# Antibody design against HVA1

The target is the putative primary metabolism protein HVA1 from Cryptococcaceae.

Target sequence: MSVQDKQGQNINVGDTVYTPYRGGKHEGQVADIVTTKEEAAEKGVKNPPKVLFTDQNNKDVAHNPGTLTDLDKQK

Starting Fv, numbered sequentially along each chain: VH: EVQLVESGGGLVRPGRSLRLSCTVSGFTSSNLSISWVRQAPGKGLEWISFIKNLGGRETKEYAASVKGRFTISRDDSKNIAYLQMNSLKTEDTAVYYCTRLIFDGSEDHNSYTMDVWGQGTTVTVSS VL: DIQMTQSPSSLSASVGDRVTITCRTSQDVYDNLAWYQQKPGKAPKLLIFDTSSLETGVPSRFSGSGSGTVFTLTISSLQPEDFAAYYCQQSYSDSYTFGQGTRLEIK

The two are predicted to dock like this:
């Protein structure tokens, strides 16, 4: 169930995560983490592992864990 | 083996109401995301509404042509989605499809697509 | 709403032909564009999502390309089962609009 951000830090539900995206960013609180094909199918998401969150513009996003920076795990 | 089956279509007079149902089988999830798409006779596809749910966060949207008249909802315990259609007009005559919205995300892609479709239910609004 | 315009509206082609269908959008949808196939009397079927990704089970003769406001669906060698209607659809905005469709008929 545990997945790591680009710096090797464990990502938890509720953490604030960030990544650059399309010349801007996706940033928001982790709503769910899917790591198996069964979990992905249940959540309607392709290709685990994925970290699911709602970005700063209220859009649904999913990103591979290793592309994210967990802002709650810095410092 | 995910299947969607629509029901509740029929013949109604203008100004009346109908409720369509979309029953999901084969695989069930409490976070089901569903869209309704209609097709008037001899015409193309028209997106009508969706209900998306990600981690308990529900979002509903409607096409301008039906906003204020149609309401999408779902009953997670039964894996059923509904489309309540009020104040029906003759231009609402169509085959109504329900579809599953599946989310595909990557570094470059984050979108919903309609990967499973029901067979459709016919609504005819005629005086 | 984002307007979606397909061209041509219809075309006739022979088995073995290479066919290209174009979808133009009224504003940038980035890569959030899908293509669907619909045979008479049947529900639509997803072919391509995110501009160029093939859905599972879709033959490799189908391909998609484009970005921004101009997108294409290509069938490299037309087969008898490919005669159908084709629709593009954007999912960038909160209104998942479809193109008007392209009818592909056997010559």

All structures and binding effects here are computed rather than measured, and they may be mistaken.

## 1. Heavy L54F

Heavy L54, in CDR-H2, rests against L52 and D60 on the target's strands. Should the binder carry L54F, its predicted affinity rises, and this mutant becomes the parent sequence.

The phenylalanine keeps both contacts and adds target F53 and V61, probably because a broad ring covers more of this partly hydrophobic surface. Heavy K52 also gains a salt bridge to target D60, while heavy R57 leaves target T54.

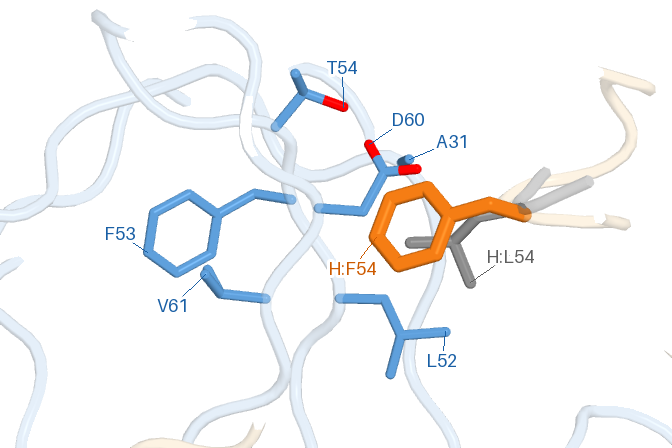
Heavy L54F beside target L52, F53, D60 and V61, with the old side chain gray, the new one orange and target residues blue. Each close-up shows one of several predicted models, with close polar atoms joined by dashes; the discussion ignores those that don't recur across predictions.

## 2. Heavy F103L

Heavy F103, in CDR-H3, makes backbone hydrogen bonds with target G44 and K46 and lies against D60, V61 and A62. The F103L mutant is predicted to come out far ahead of the parent sequence, and the edit is kept.

Leucine preserves these contacts and also reaches target V45. Heavy D104 gains a hydrogen bond to target N47 and a salt bridge to K50, and heavy G105 pairs with the backbone of target A62. The smaller side chain may let the whole loop settle more closely.

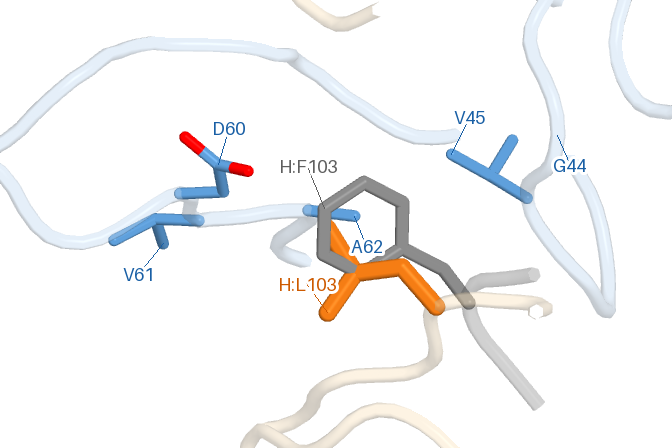
Heavy F103L among target G44, V45, D60, V61 and A62.

## 3. Heavy S29V

Heavy S29, in CDR-H1, has no stable contact with the target in the parent sequence. For S29V, predicted binding is essentially unchanged, and the edit is not kept.

Valine finds no lasting partner either, so its added hydrophobic surface probably has nothing to bury against.

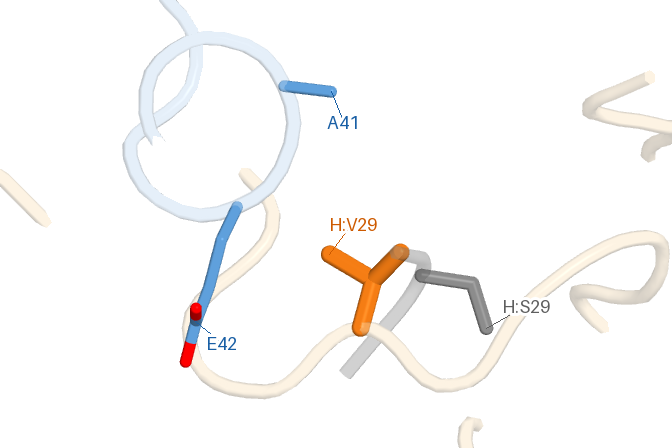
Heavy S29V near target A41 and E42.

## 4. Heavy T28Y

The neighboring heavy T28 also lacks a consistent target contact. With T28Y, affinity is expected to hold about steady, so the parent sequence stays.

Even the much larger tyrosine fails to engage the target, which suggests that this stretch of CDR-H1 is peripheral.

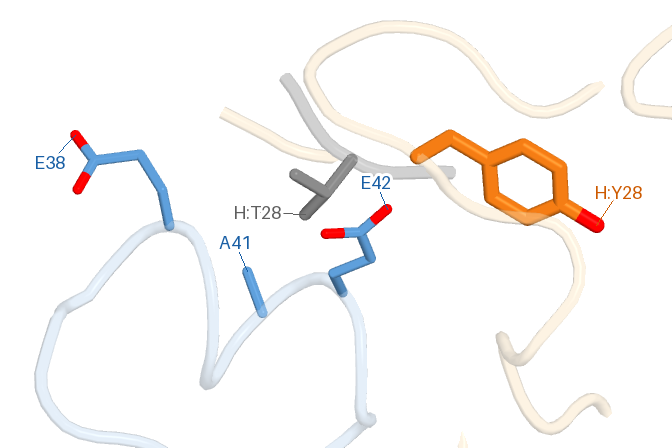
Heavy T28Y near target E38, A41 and E42.

## 5. Heavy F54L

Heavy F54 covers target L52, F53, D60 and V61, and this edit restores the original leucine alongside heavy L103. The mutant is predicted to fall behind the parent sequence and is dropped.

Leucine touches only D60. The salt bridge from heavy K52 to target D60 and the backbone bond from heavy G105 to target A62 both disappear, although light N32 gains a hydrogen bond to target R22. The ring's coverage appears to matter in this background too.

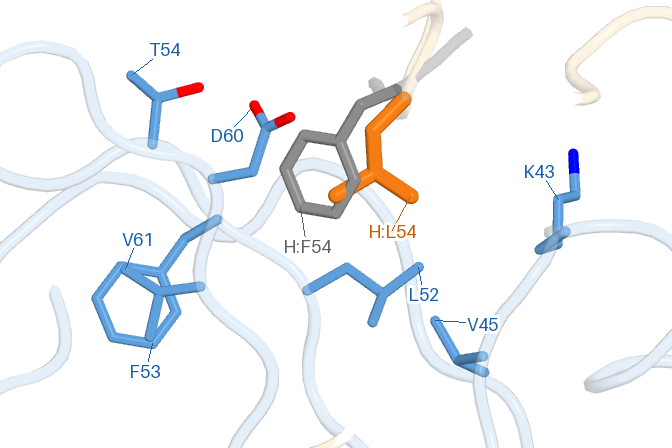
Heavy F54L beside target L52, F53, D60 and V61.

## 6. Heavy I102V

Heavy I102, in CDR-H3, lies along the target loop at G44, V45 and K46. Relative to the parent sequence, modelled binding for I102V stays about the same, and isoleucine remains.

Valine, one carbon shorter, gives up V45 but holds G44 and K46. The lost contact seems to contribute little.

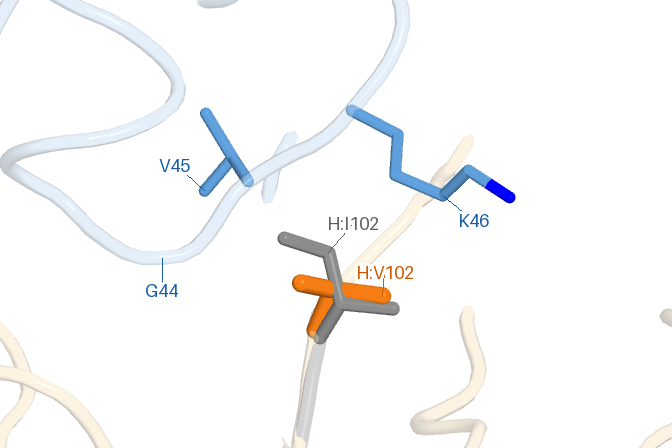
Heavy I102V against target G44, V45 and K46.

## 7. Heavy N110K

Heavy N110, in CDR-H3, hydrogen-bonds to the backbone of target D60 and A62 and touches V61. Should the binder carry N110K, its predicted affinity falls sharply, so the edit is discarded.

Lysine contacts V61, A62 and H63 and keeps the bond to A62, but loses the one to D60. Heavy D104 lets go of target N47 and K50, and heavy G105 of A62. The long, charged side chain probably unsettles the loop, and new light-chain contacts with target R22 and K59 do not compensate.

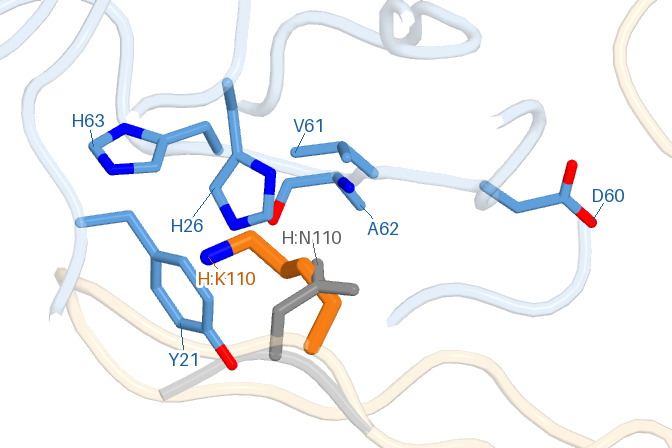
Heavy N110K near target D60, V61, A62 and H63.

## 8. Light Y92T

Light Y92, in CDR-L3, hydrogen-bonds through its backbone to target K59. The Y92T mutant should come out level with the parent sequence in predicted binding, and it is not adopted.

Threonine only grazes K59, while light N32 gains a hydrogen bond to target Y21 and light F49 meets target K46. These gains may offset the loss, or the original bond may be worth little.

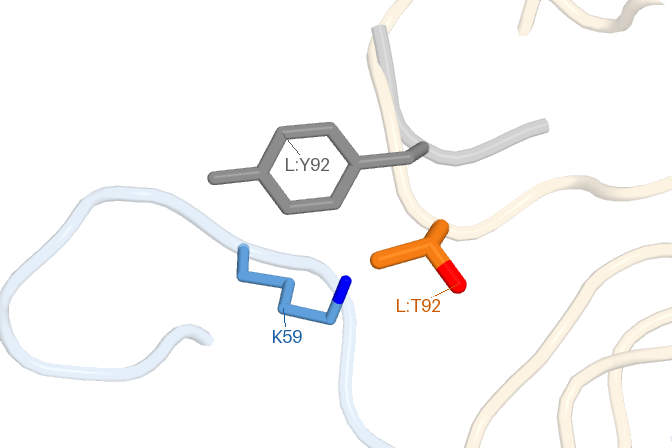
Light Y92T beside target K59.

## 9. Light E55D

Light E55, in CDR-L2, forms a salt bridge with target K46. For E55D, computed binding deteriorates, and glutamate stays.

Aspartate has the same charge but hardly reaches K46. Being one methylene shorter, it probably cannot span the gap.

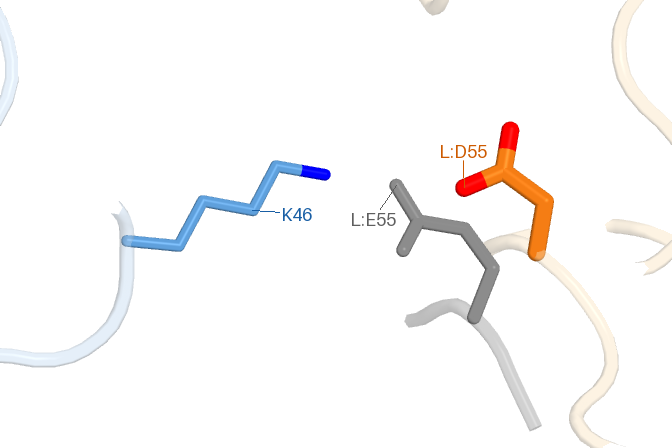
Light E55D beside target K46.

## 10. Heavy K52F

Heavy K52, in CDR-H2, makes a salt bridge with target D60. With K52F, predicted affinity drops steeply, and the parent sequence stands.

The mutant yields no reliable binding pose, so its contacts cannot be read. Phenylalanine removes the positive charge and may also crowd the surrounding loops, but the cause is uncertain.

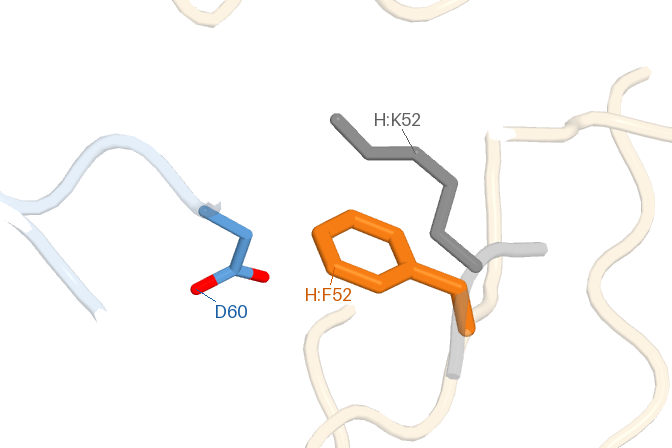
Heavy K52F and target D60.

## 11. Heavy S106G

Heavy S106, in CDR-H3, hydrogen-bonds through its backbone to target H63. The S106G mutant is predicted to finish ahead of the parent sequence and replaces it.

Glycine keeps that bond, and heavy N110 now rests against target Y21. Glycine allows backbone angles that most residues disfavor, which may ease the turn of the loop.

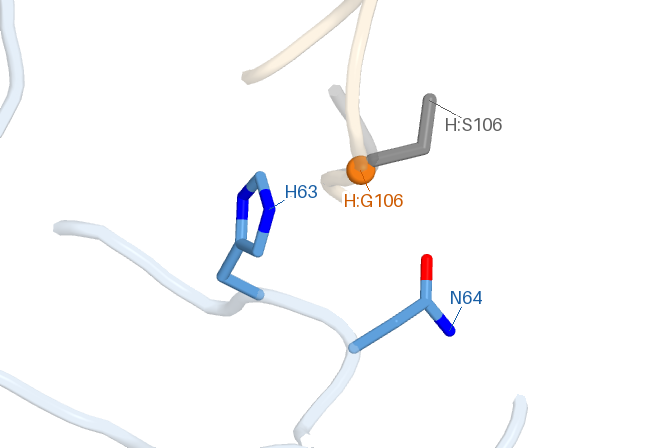
Heavy S106G near target H63 and N64.

## 12. Heavy F54P

Heavy F54 still spans target L52, F53, D60 and V61. Relative to the parent sequence, predicted binding for F54P weakens, and the edit is set aside.

Proline makes no lasting contact, likely because its small ring folds back onto the backbone and cannot reach the strands. Light D31 also loses its salt bridge to target R22, which instead hydrogen-bonds with light N32.

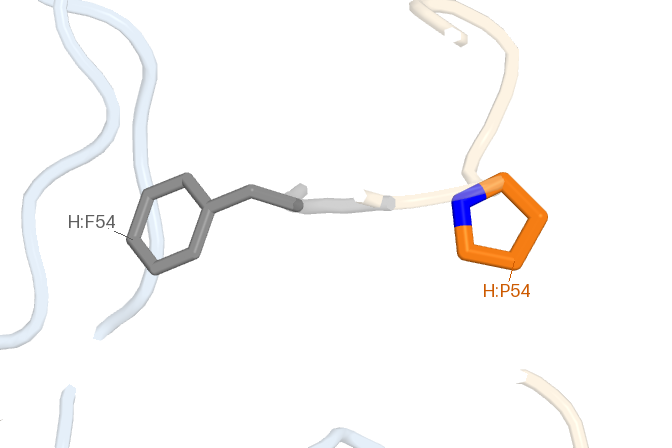
Heavy F54P, with the old binder laid onto the new pose.

## 13. Heavy G106M

Heavy G106 has a backbone hydrogen bond to target H63. Should the binder carry G106M, its affinity is expected to fall a long way, so glycine stays.

Methionine merely brushes H63, and heavy N110 loses both its packing and its backbone bond with target Y21. A long hydrophobic residue may distort this turn, with effects further along the loop.

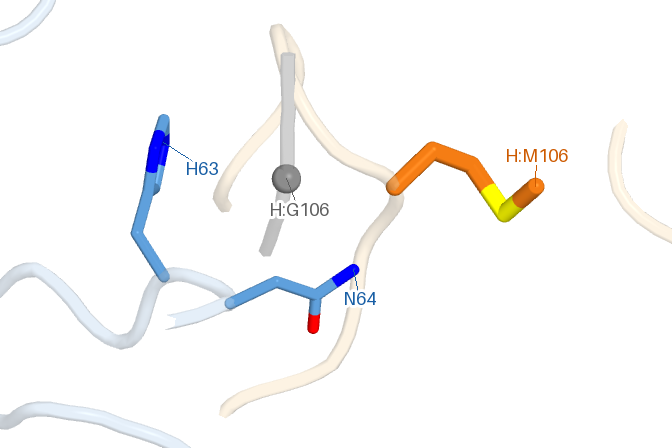
Heavy G106M near target H63 and N64.

## 14. Light N32D

Light N32, in CDR-L1, has no persistent target contact in the parent sequence. The N32D mutant is predicted to come out ahead, and it becomes the new parent sequence.

Aspartate forms a salt bridge with target R22, and adding this charge with almost no change in shape is the likely benefit. Light D31 stops packing against R22, heavy L103 leaves target V45, and heavy K52 loses its salt bridge to target D60. That bridge therefore seems dispensable, and its loss alone may not explain K52F.

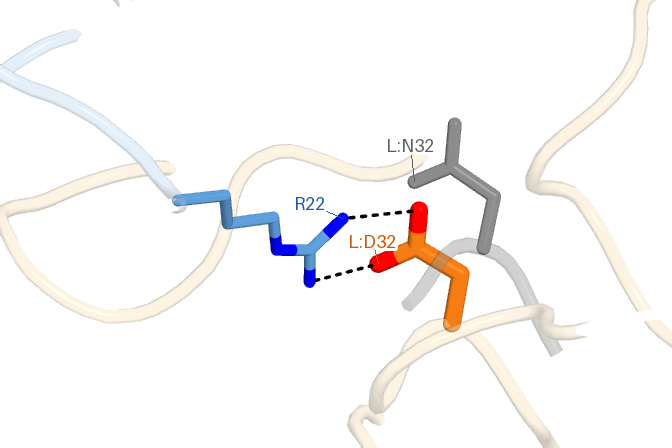
Light N32D beside target R22.

## 15. Heavy G106N

Heavy G106 now only skims target Y21, A62, H63 and N64. For G106N, modelled binding persists roughly unchanged, and glycine is retained.

Asparagine touches the same residues just as lightly. Like glycine, it tolerates unusual turn geometry, so backbone shape could explain why these two fare better than serine or methionine.

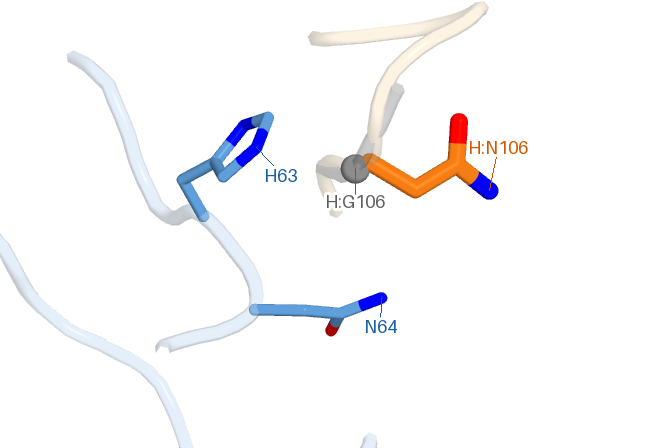
Heavy G106N near target H63 and N64.

## 16. Heavy N110S

Heavy N110 packs against target Y21 and V61, bonds to Y21 through its own backbone, and hydrogen-bonds to the backbone of D60 and A62. With N110S, predicted affinity falls sharply, and the edit is dropped.

Serine engages only A62. Heavy G105 loses its backbone bond to target A62, and heavy R100 ends up close to the like-charged target K46. Since lysine also loses the D60 bond, asparagine's amide probably has the length and geometry to bridge both backbone sites.

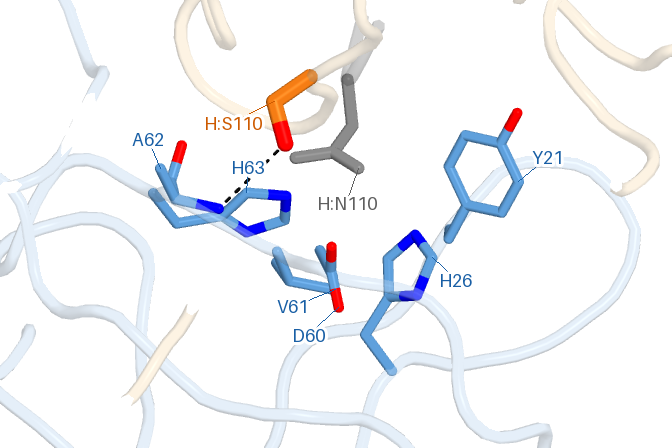
Heavy N110S among target Y21, D60, V61 and A62.

## 17. Heavy F54Y

Heavy F54 sits on target L52, F53, D60 and V61. The F54Y mutant is predicted to come out about level with the parent sequence, which is kept.

Tyrosine holds L52, D60 and V61, gives up F53, and adds a hydrogen bond to the backbone of V61. The trade appears even, suggesting that the aromatic ring is what counts.

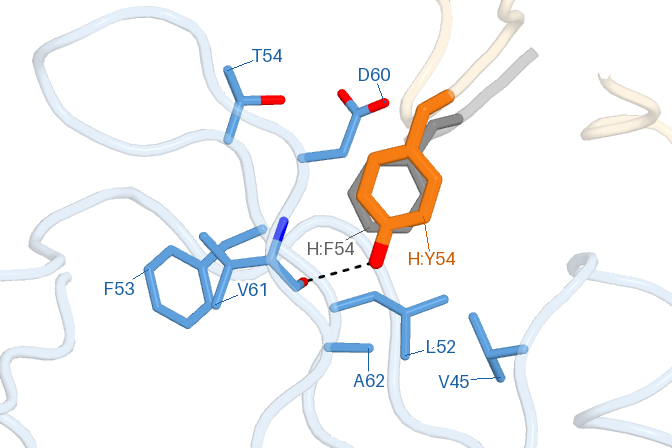
Heavy F54Y beside target L52, F53, D60 and V61.

## The best design

The best design carries heavy L54F, F103L and S106G with light N32D. It is predicted to bind far better than the starting Fv, and its interface is modelled with confidence.

Final sequence: VH: EVQLVESGGGLVRPGRSLRLSCTVSGFTSSNLSISWVRQAPGKGLEWISFIKNFGGRETKEYAASVKGRFTISRDDSKNIAYLQMNSLKTEDTAVYYCTRLILDGGEDHNSYTMDVWGQGTTVTVSS VL: DIQMTQSPSSLSASVGDRVTITCRTSQDVYDDLAWYQQKPGKAPKLLIFDTSSLETGVPSRFSGSGSGTVFTLTISSLQPEDFAAYYCQQSYSDSYTFGQGTRLEIK

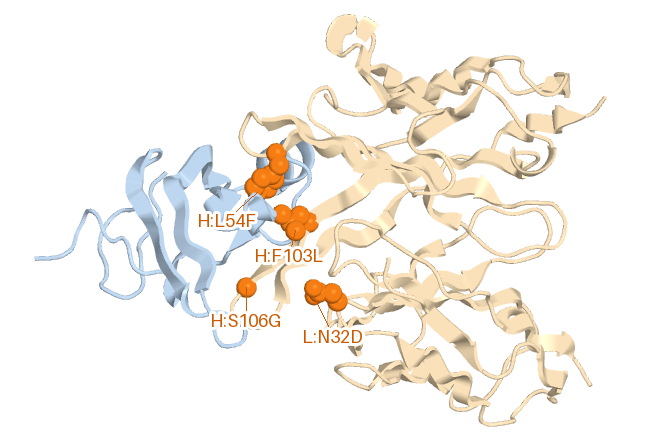
The final complex, with the target pale blue, the binder pale orange and side chains that differ from the start as orange spheres.

## What HVA1 wants from a binder

The predictions favor a CDR-H3 that hydrogen-bonds to the target's backbone at both the G44–K46 loop and the D60–A62 strand. That means leucine rather than phenylalanine at heavy 103, asparagine at heavy 110, and glycine or asparagine at heavy 106. At heavy 54, they favor an aromatic ring, phenylalanine or tyrosine, over target L52, D60 and V61.

Around this core, acidic residues meet the target's positive charges. Light D32 pairs with R22, and light E55 appears to need its full length to reach K46. Heavy D104 and light D94 pair with K50 and K59, though neither is tested by an edit.

The edits tried at heavy 28, 29 and 102 and at light 92 make little predicted difference. The predictions argue against leucine or proline at heavy 54 and aspartate at light 55, and most strongly against phenylalanine at heavy 52, methionine at heavy 106, and lysine or serine at heavy 110.